# Minibinder substitutions against a Brevibacillus transcriptional activator domain protein

The binder covered a mostly helical surface of the target, a bacterial transcriptional activator domain-containing protein from Brevibacillus. Aromatic, leucine and methionine side chains lay there among several arginines and a lysine. All structures and binding effects described here were computed, and none was measured.

Target sequence: MCRGNQKCSQYIRALRRMYRLFRMGGNAVLAAGSLQRILAIAPESETDGRELIELHLEAGNCNEALRVYWQLEQFIRDELGVAMEEEAVRLYQQMRHQG

Starting design, a 78-residue minibinder: MSKKKEKKKEKEKEEEGEKELKELFKELKELVSGNEKAKPRLRSILKISENNPGESVNRIAIILYIMLETYAPIILKN

Backbone model:
């Protein structure tokens, strides 16, 4: 976990900016790579996890999107002992309807 | 739908990308300033990348992503 570490927080913010740049430039591979790097450092980040799920869904990679959700849910439930945010649950339900 | 509307939308996207890149350089300069061991090399990469007017935003972002990936252990080390 990276909480309270200024360098780690700055690194994550830089990765979020890179995500947005790659998104705007149409480079889905590096956009996803940027978010994956964030989640490796901050696995509890539902916001970054949701963005990665949405990116996979836009690419038609439904299995990858589900994998991200389950990994996020596993960490949140198993390590933090809390429920996923409603926004993440809502996105999961959408994924199930899309197949 | 008009060609003028399409051109305006494309210009706004370019400006947004340049703005994001500018903010990314600001973030990276702050991040590098706290790491004395890697500071000269990382600062040199940032200076060269920032002063490359013929290079696209997307290509500069790729260079900076590689820099971050390569130097992540040094950047994040206490």
């Amino acid at each position: 976990m990276c909480r309270g570490n200024q360098k780690c927080s700055q690194y994550i913010r830089a990765l979020r900016r890179m995500y947005r740049l790659f998104r705007m430039g149409g480079n889905a591979v590096l956009a996803a790579g940027s978010l994956q790097r964030i989640l490796a450092i901050a696995p509890e980040s539902e916001t970054d996890g949701r963005e990665l799920i949405e990116l996979h869904l836009e690419a038609g990679n439904c299995n990858e999107a589900l994998r991200v959700y389950w990994q996020l849910e596993q960490f949140i439930r198993d390590e933090l002992g809390v429920a996923m945010e409603e926004e993440a649950v809502r996105l999961y339900q959408q994924m199930r309807h899309q197949g | 739908m008009s060609k003028k509307k399409e051109k305006k939308k494309e210009k706004e996207k370019e400006e947004e990308g340049e703005k994001e890149l500018k903010e990314l350089f600001k973030e990276l300069k702050e991040l590098v300033s706290g790491n004395e061991k890697a500071k000269p090399r990382l600062r040199s990469i940032l200076k060269i990348s920032e002063n490359n007017p013929g290079e696209s935003v997307n290509r500069i972002a790729i260079i900076l992503y590689i820099m971050l990936e390569t130097y992540a252990p040094i950047i994040l080390k206490n």

Binder helix 1 ran along the target from Met24 to Lys7, while helix 3 lay against target Tyr11, Met18, Phe22 and Leu30. Each variant was made from, and compared with, the best design so far, called the working design.

## The polar edge of helix 1

Relative to the starting design, E27W gave a roughly equivalent predicted binder. Binder Glu27 had formed a salt bridge with target Arg13, whereas tryptophan lay against both Arg13 and Arg17. Aromatic rings pack well on arginine, which may have offset the lost charge pair. The substitution was not kept.

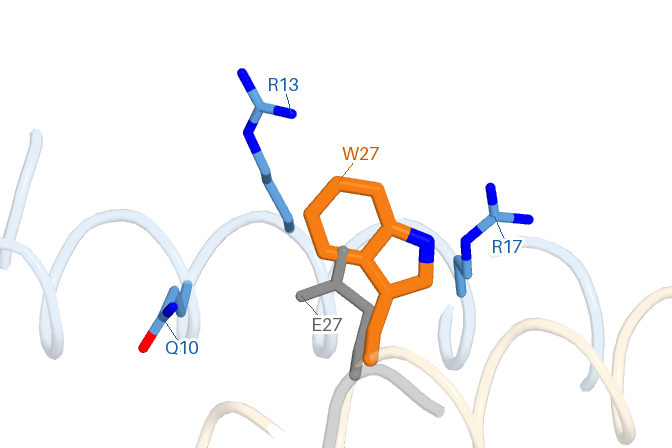
E27W, with the old side chain in gray, the new one in orange, and target Gln10, Arg13 and Arg17 in blue. In every panel, a dashed line is a polar contact in that particular model; some don't hold up in repeat predictions, and the text doesn't count them.

The E30D variant was predicted to bind about as strongly as the working design. Binder Glu30 had only grazed target Gln10, and the shorter aspartate formed a hydrogen bond to it. Such bonds often gain little against competing water, and Glu30 stayed.

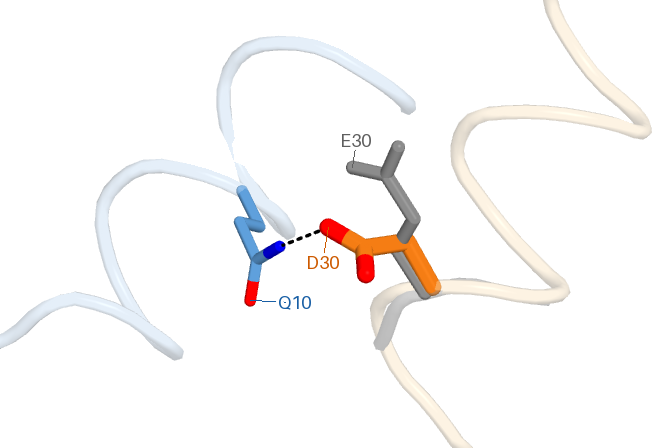
E30D beside target Gln10.

## Helix 3 and the flanking contacts

With K13R/L68P introduced, predicted affinity fell sharply. Binder Leu68 had packed against target Tyr11 and Met18, with a backbone hydrogen bond to Tyr11, and proline retained only the Tyr11 packing. Arginine at binder position 13 nearly lost the lysine's contact with target Met24, and the binder shifted on the target. Proline plausibly distorted helix 3, although neither substitution was tested alone.

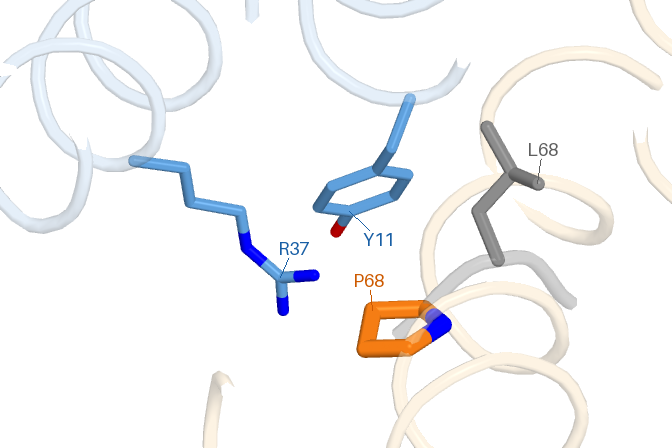
L68P near target Tyr11 and Arg37, with the old binder laid onto the new pose.

The model suggested that A61Y/Y65S left affinity lower than before. Tyrosine at binder position 61 touched target Leu21 and Phe22, as alanine had. Binder Tyr65 had spanned target Met18, Phe22, Leu30, Gly33 and Ser34, but serine reached only Phe22. Losing that broad ring contact, crowding at position 61, or both may have outweighed new polar contacts elsewhere.

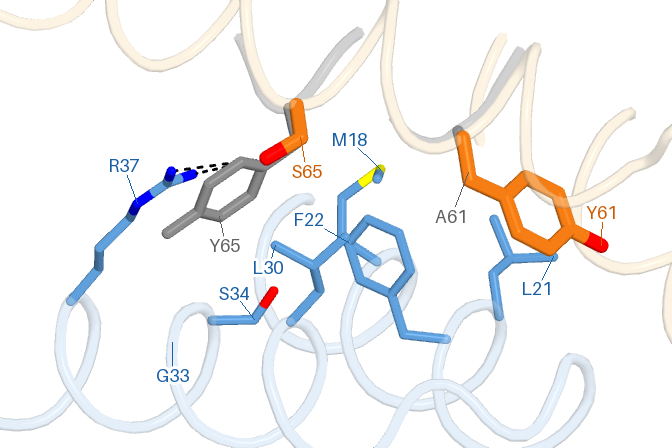
A61Y/Y65S among target residues including Met18, Leu21, Phe22 and Leu30.

Relative to the working design, I75Q made the binder neither better nor poorer in prediction. Binder Ile75 had merely brushed target Lys7 and Tyr11, and glutamine brushed Lys7 alone, so there was probably little packing to lose. Isoleucine was retained.

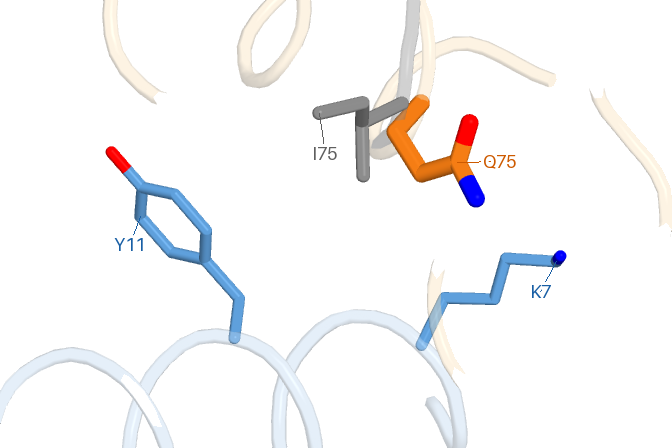
I75Q near target Lys7 and Tyr11.

The L31E/I62Q variant was expected to bind far less strongly, and it could not be placed reliably on the target. Binder Leu31 had rested on target Lys7 and Tyr11, and binder Ile62 on target Phe22 and Leu30. Polar replacements presumably suited this packing poorly, although their separate effects were unknown.

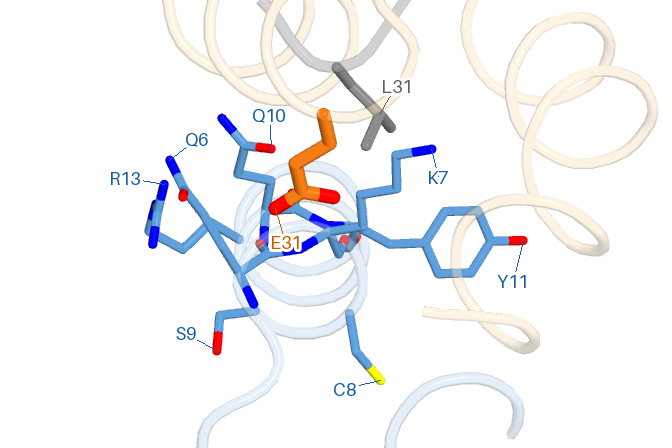
L31E laid onto the earlier design's pose, near target Lys7, Gln10 and Tyr11.

With E20V/A72I introduced, computed affinity fell. Binder Glu20 had formed salt bridges with target Arg17 and Arg20, whereas valine offered only packing against Arg17 and Leu21. Isoleucine at binder position 72 met target Tyr11, just as alanine had. The lost bridges were a plausible cost, despite a new one from binder Glu23 to target Arg17, but the added bulk at 72 could also have contributed.

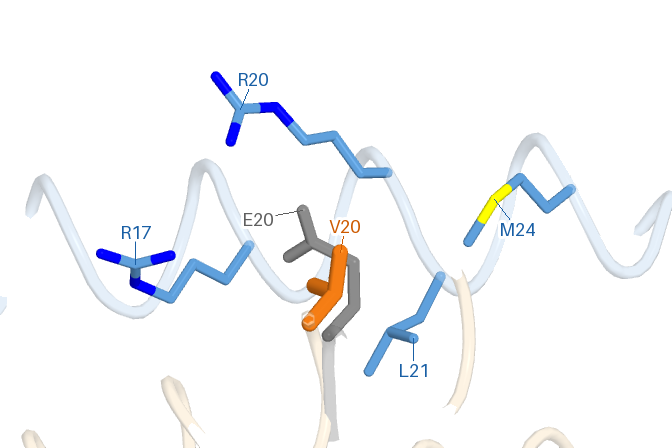
E20V with target Arg17, Arg20, Leu21 and Met24.

The model suggested that E27A/L68E left affinity much lower, with no dependable bound arrangement. The pair removed the binder's salt bridge to target Arg13 and put a charge where leucine had met target Tyr11 and Met18. Because tryptophan had been tolerated at position 27, suspicion fell mainly on the cost of burying a carboxylate at 68.

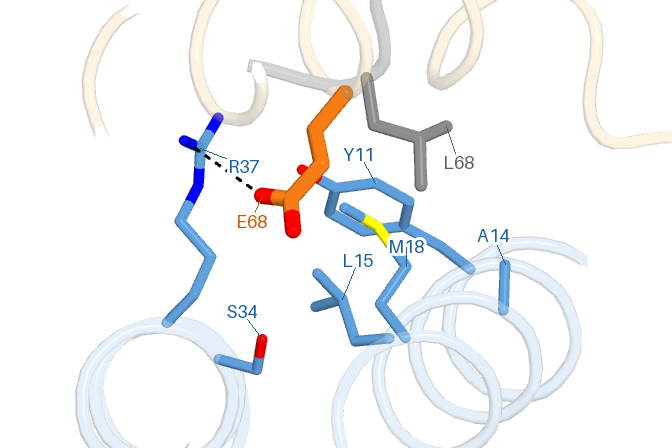
L68E with target residues including Tyr11, Leu15 and Met18.

Relative to the working design, still the starting sequence, A61W made a poorer predicted binder. Tryptophan kept alanine's partners, target Leu21 and Phe22, but helix 1 lost packing against target Arg13, Leu21 and Met24 while gaining polar contacts to Lys7 and Arg17. The large ring may have disturbed how the two helices sat on the target.

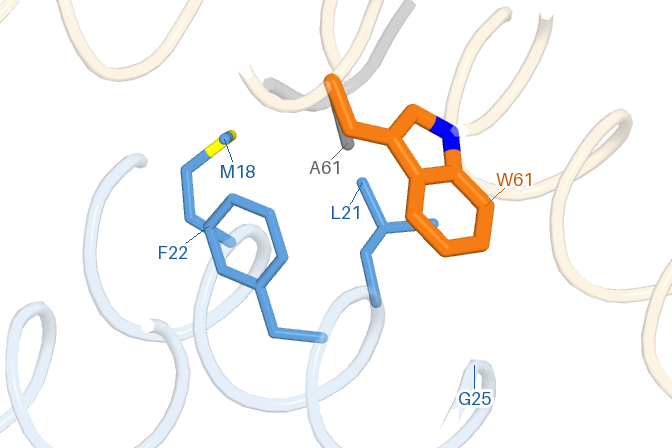
A61W beside target Met18, Leu21, Phe22 and Gly25.

## The middle of helix 1 and target Arg17

The E23K variant was predicted to bind more strongly and became the working design. Like the glutamate before it, binder Lys23 packed against target Arg17, although this now brought two positive charges together. Binder Glu27 gained packing and a salt bridge with that arginine, and binder Glu30 gained a backbone hydrogen bond to target Lys7. The lysine's own contacts did not explain the improvement.

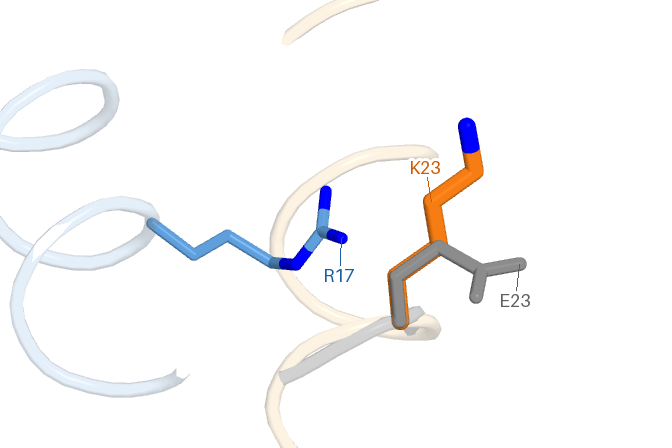
E23K beside target Arg17.

With K23D introduced, modelled affinity held about steady. Aspartate formed a salt bridge with target Arg17, while binder Glu27 lost its own, so one pairing may simply have replaced another. Since opposite charges fared alike, charge alone did not seem to govern this position. Lys23 was kept.

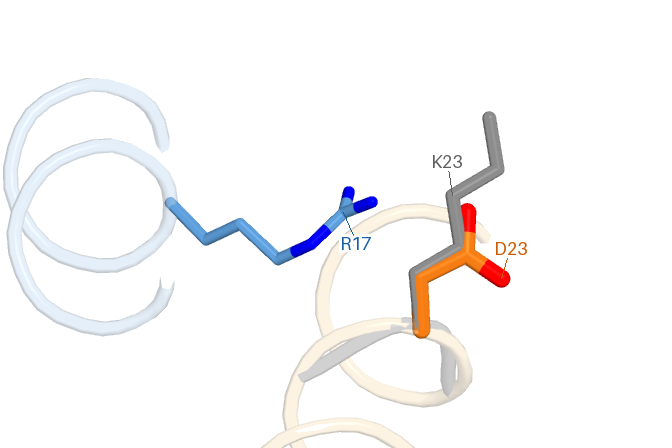
K23D beside target Arg17.

The model suggested that E27L left affinity far lower than before, and no trustworthy pose emerged. In the working design, binder Glu27 had lain against target Arg13 and Arg17 and paired with the latter's charge, which leucine could not do. Uncharged tryptophan had been tolerated earlier, so perhaps its ring suited the arginines better, or the acid mattered more with binder Lys23 nearby.

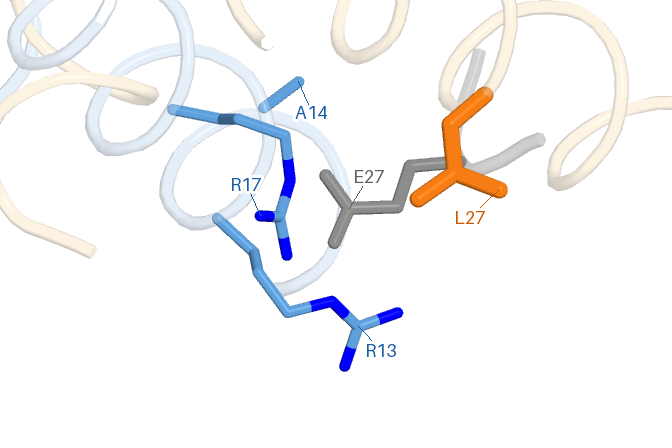
E27L laid onto the earlier design's pose, with target Arg13, Ala14 and Arg17.

Relative to the working design, L21A made a much poorer predicted binder. Both leucine and alanine at binder position 21 made only glancing contact with the target's Leu21. Elsewhere, binder Glu27 lost packing against target Arg13, and binder Glu30 gained a hydrogen bond to target Gln10. These small changes did not account for the drop; the leucine may have supported the binder's own fold.

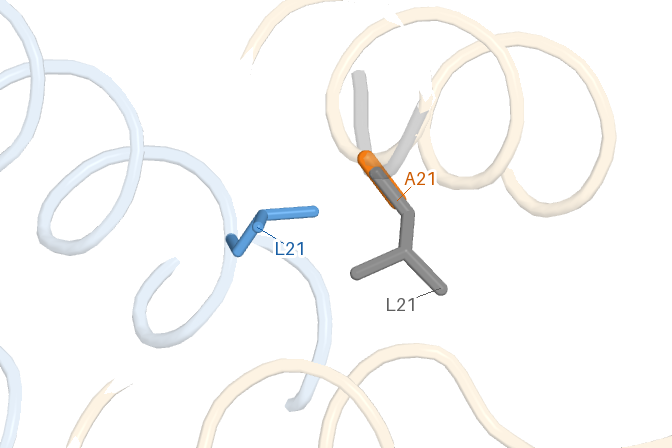
The binder's L21A substitution opposite target Leu21.

## The edges at target Arg37 and Lys7

The E20V/E69W variant was predicted to bind far less strongly, and its placement was uncertain. Binder Glu20 had formed salt bridges with target Arg17 and Arg20, and binder Glu69 with target Arg37. Removing both acids probably weakened the charge match to this basic surface, and the bulky tryptophan may have added to the cost.

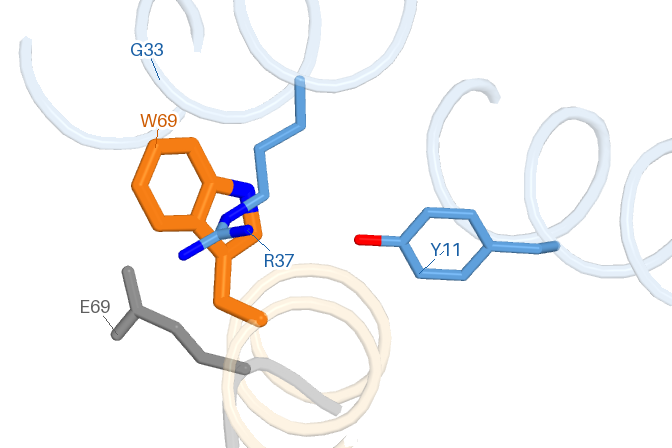
E69W laid onto the earlier design's pose, with target Tyr11, Gly33 and Arg37.

With L31F/E69V introduced, predicted affinity rose, and both substitutions joined the working design. Binder Phe31 kept leucine's backbone hydrogen bond to target Lys7 and its packing against Lys7, Gln10 and Tyr11. Binder Val69 still touched target Arg37, without the salt bridge. Binder Glu27 left target Arg17 and, along with binder Leu28, settled against target Ala14, while binder Ser33 gained a hydrogen bond to target Lys7. The aromatic ring may have seated helix 1 better, but neither substitution could be credited alone.

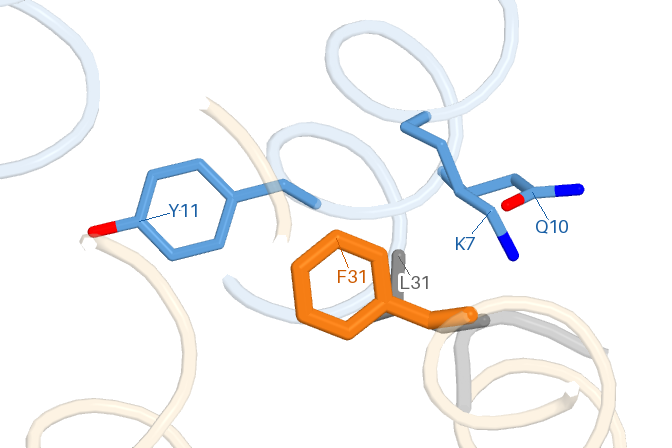
L31F with target Lys7, Gln10 and Tyr11.

The model suggested that S33K left affinity about where it was. The hydrogen bond from binder Ser33 to target Lys7 gave way to one involving the backbone, apparently an even exchange. Serine stayed.

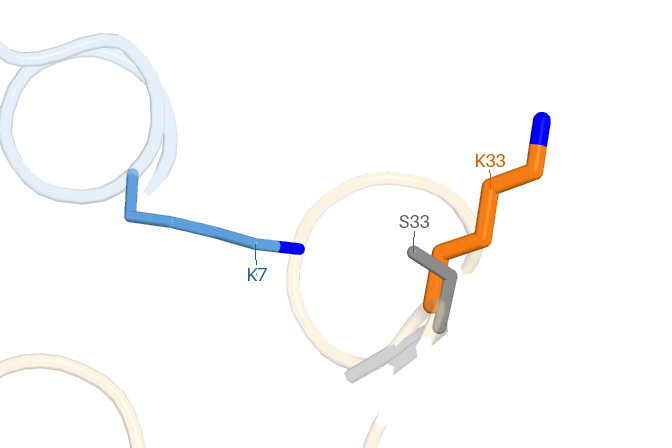
S33K beside target Lys7.

## The whole interface

The best design carried E23K/L31F/E69V. It was predicted to bind far better than the starting design, and its interface was modelled with confidence.

Final sequence: MSKKKEKKKEKEKEEEGEKELKKLFKELKEFVSGNEKAKPRLRSILKISENNPGESVNRIAIILYIMLVTYAPIILKN

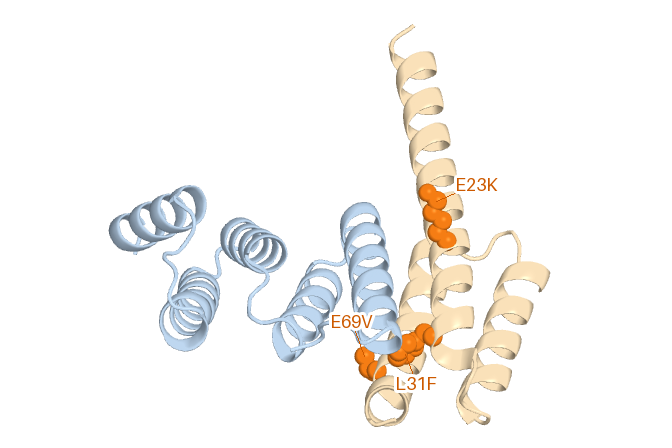
The final complex, with the target in pale blue, the binder in pale orange, and side chains that differ from the start as orange spheres.

The predictions favored a nonpolar center, with binder Leu24, Ile62, Tyr65 and Leu68 covering target Tyr11, Met18, Phe22 and Leu30. They also favored a small residue at binder position 61, leucine at 21, and phenylalanine at 31 together with valine at 69. Along the target's arginines, the preferred design kept binder Glu20 and Glu27 for salt bridges, while lysine or aspartate served at 23. Binder positions 30, 33 and 75 were indifferent to the substitutions tried.

The predictions argued directly against tryptophan at 61, alanine at 21 and leucine at 27. On the weaker evidence of paired substitutions, they also discouraged proline or an acid at 68, polar residues at 31 and 62, serine at 65, and loss of the acid at 20.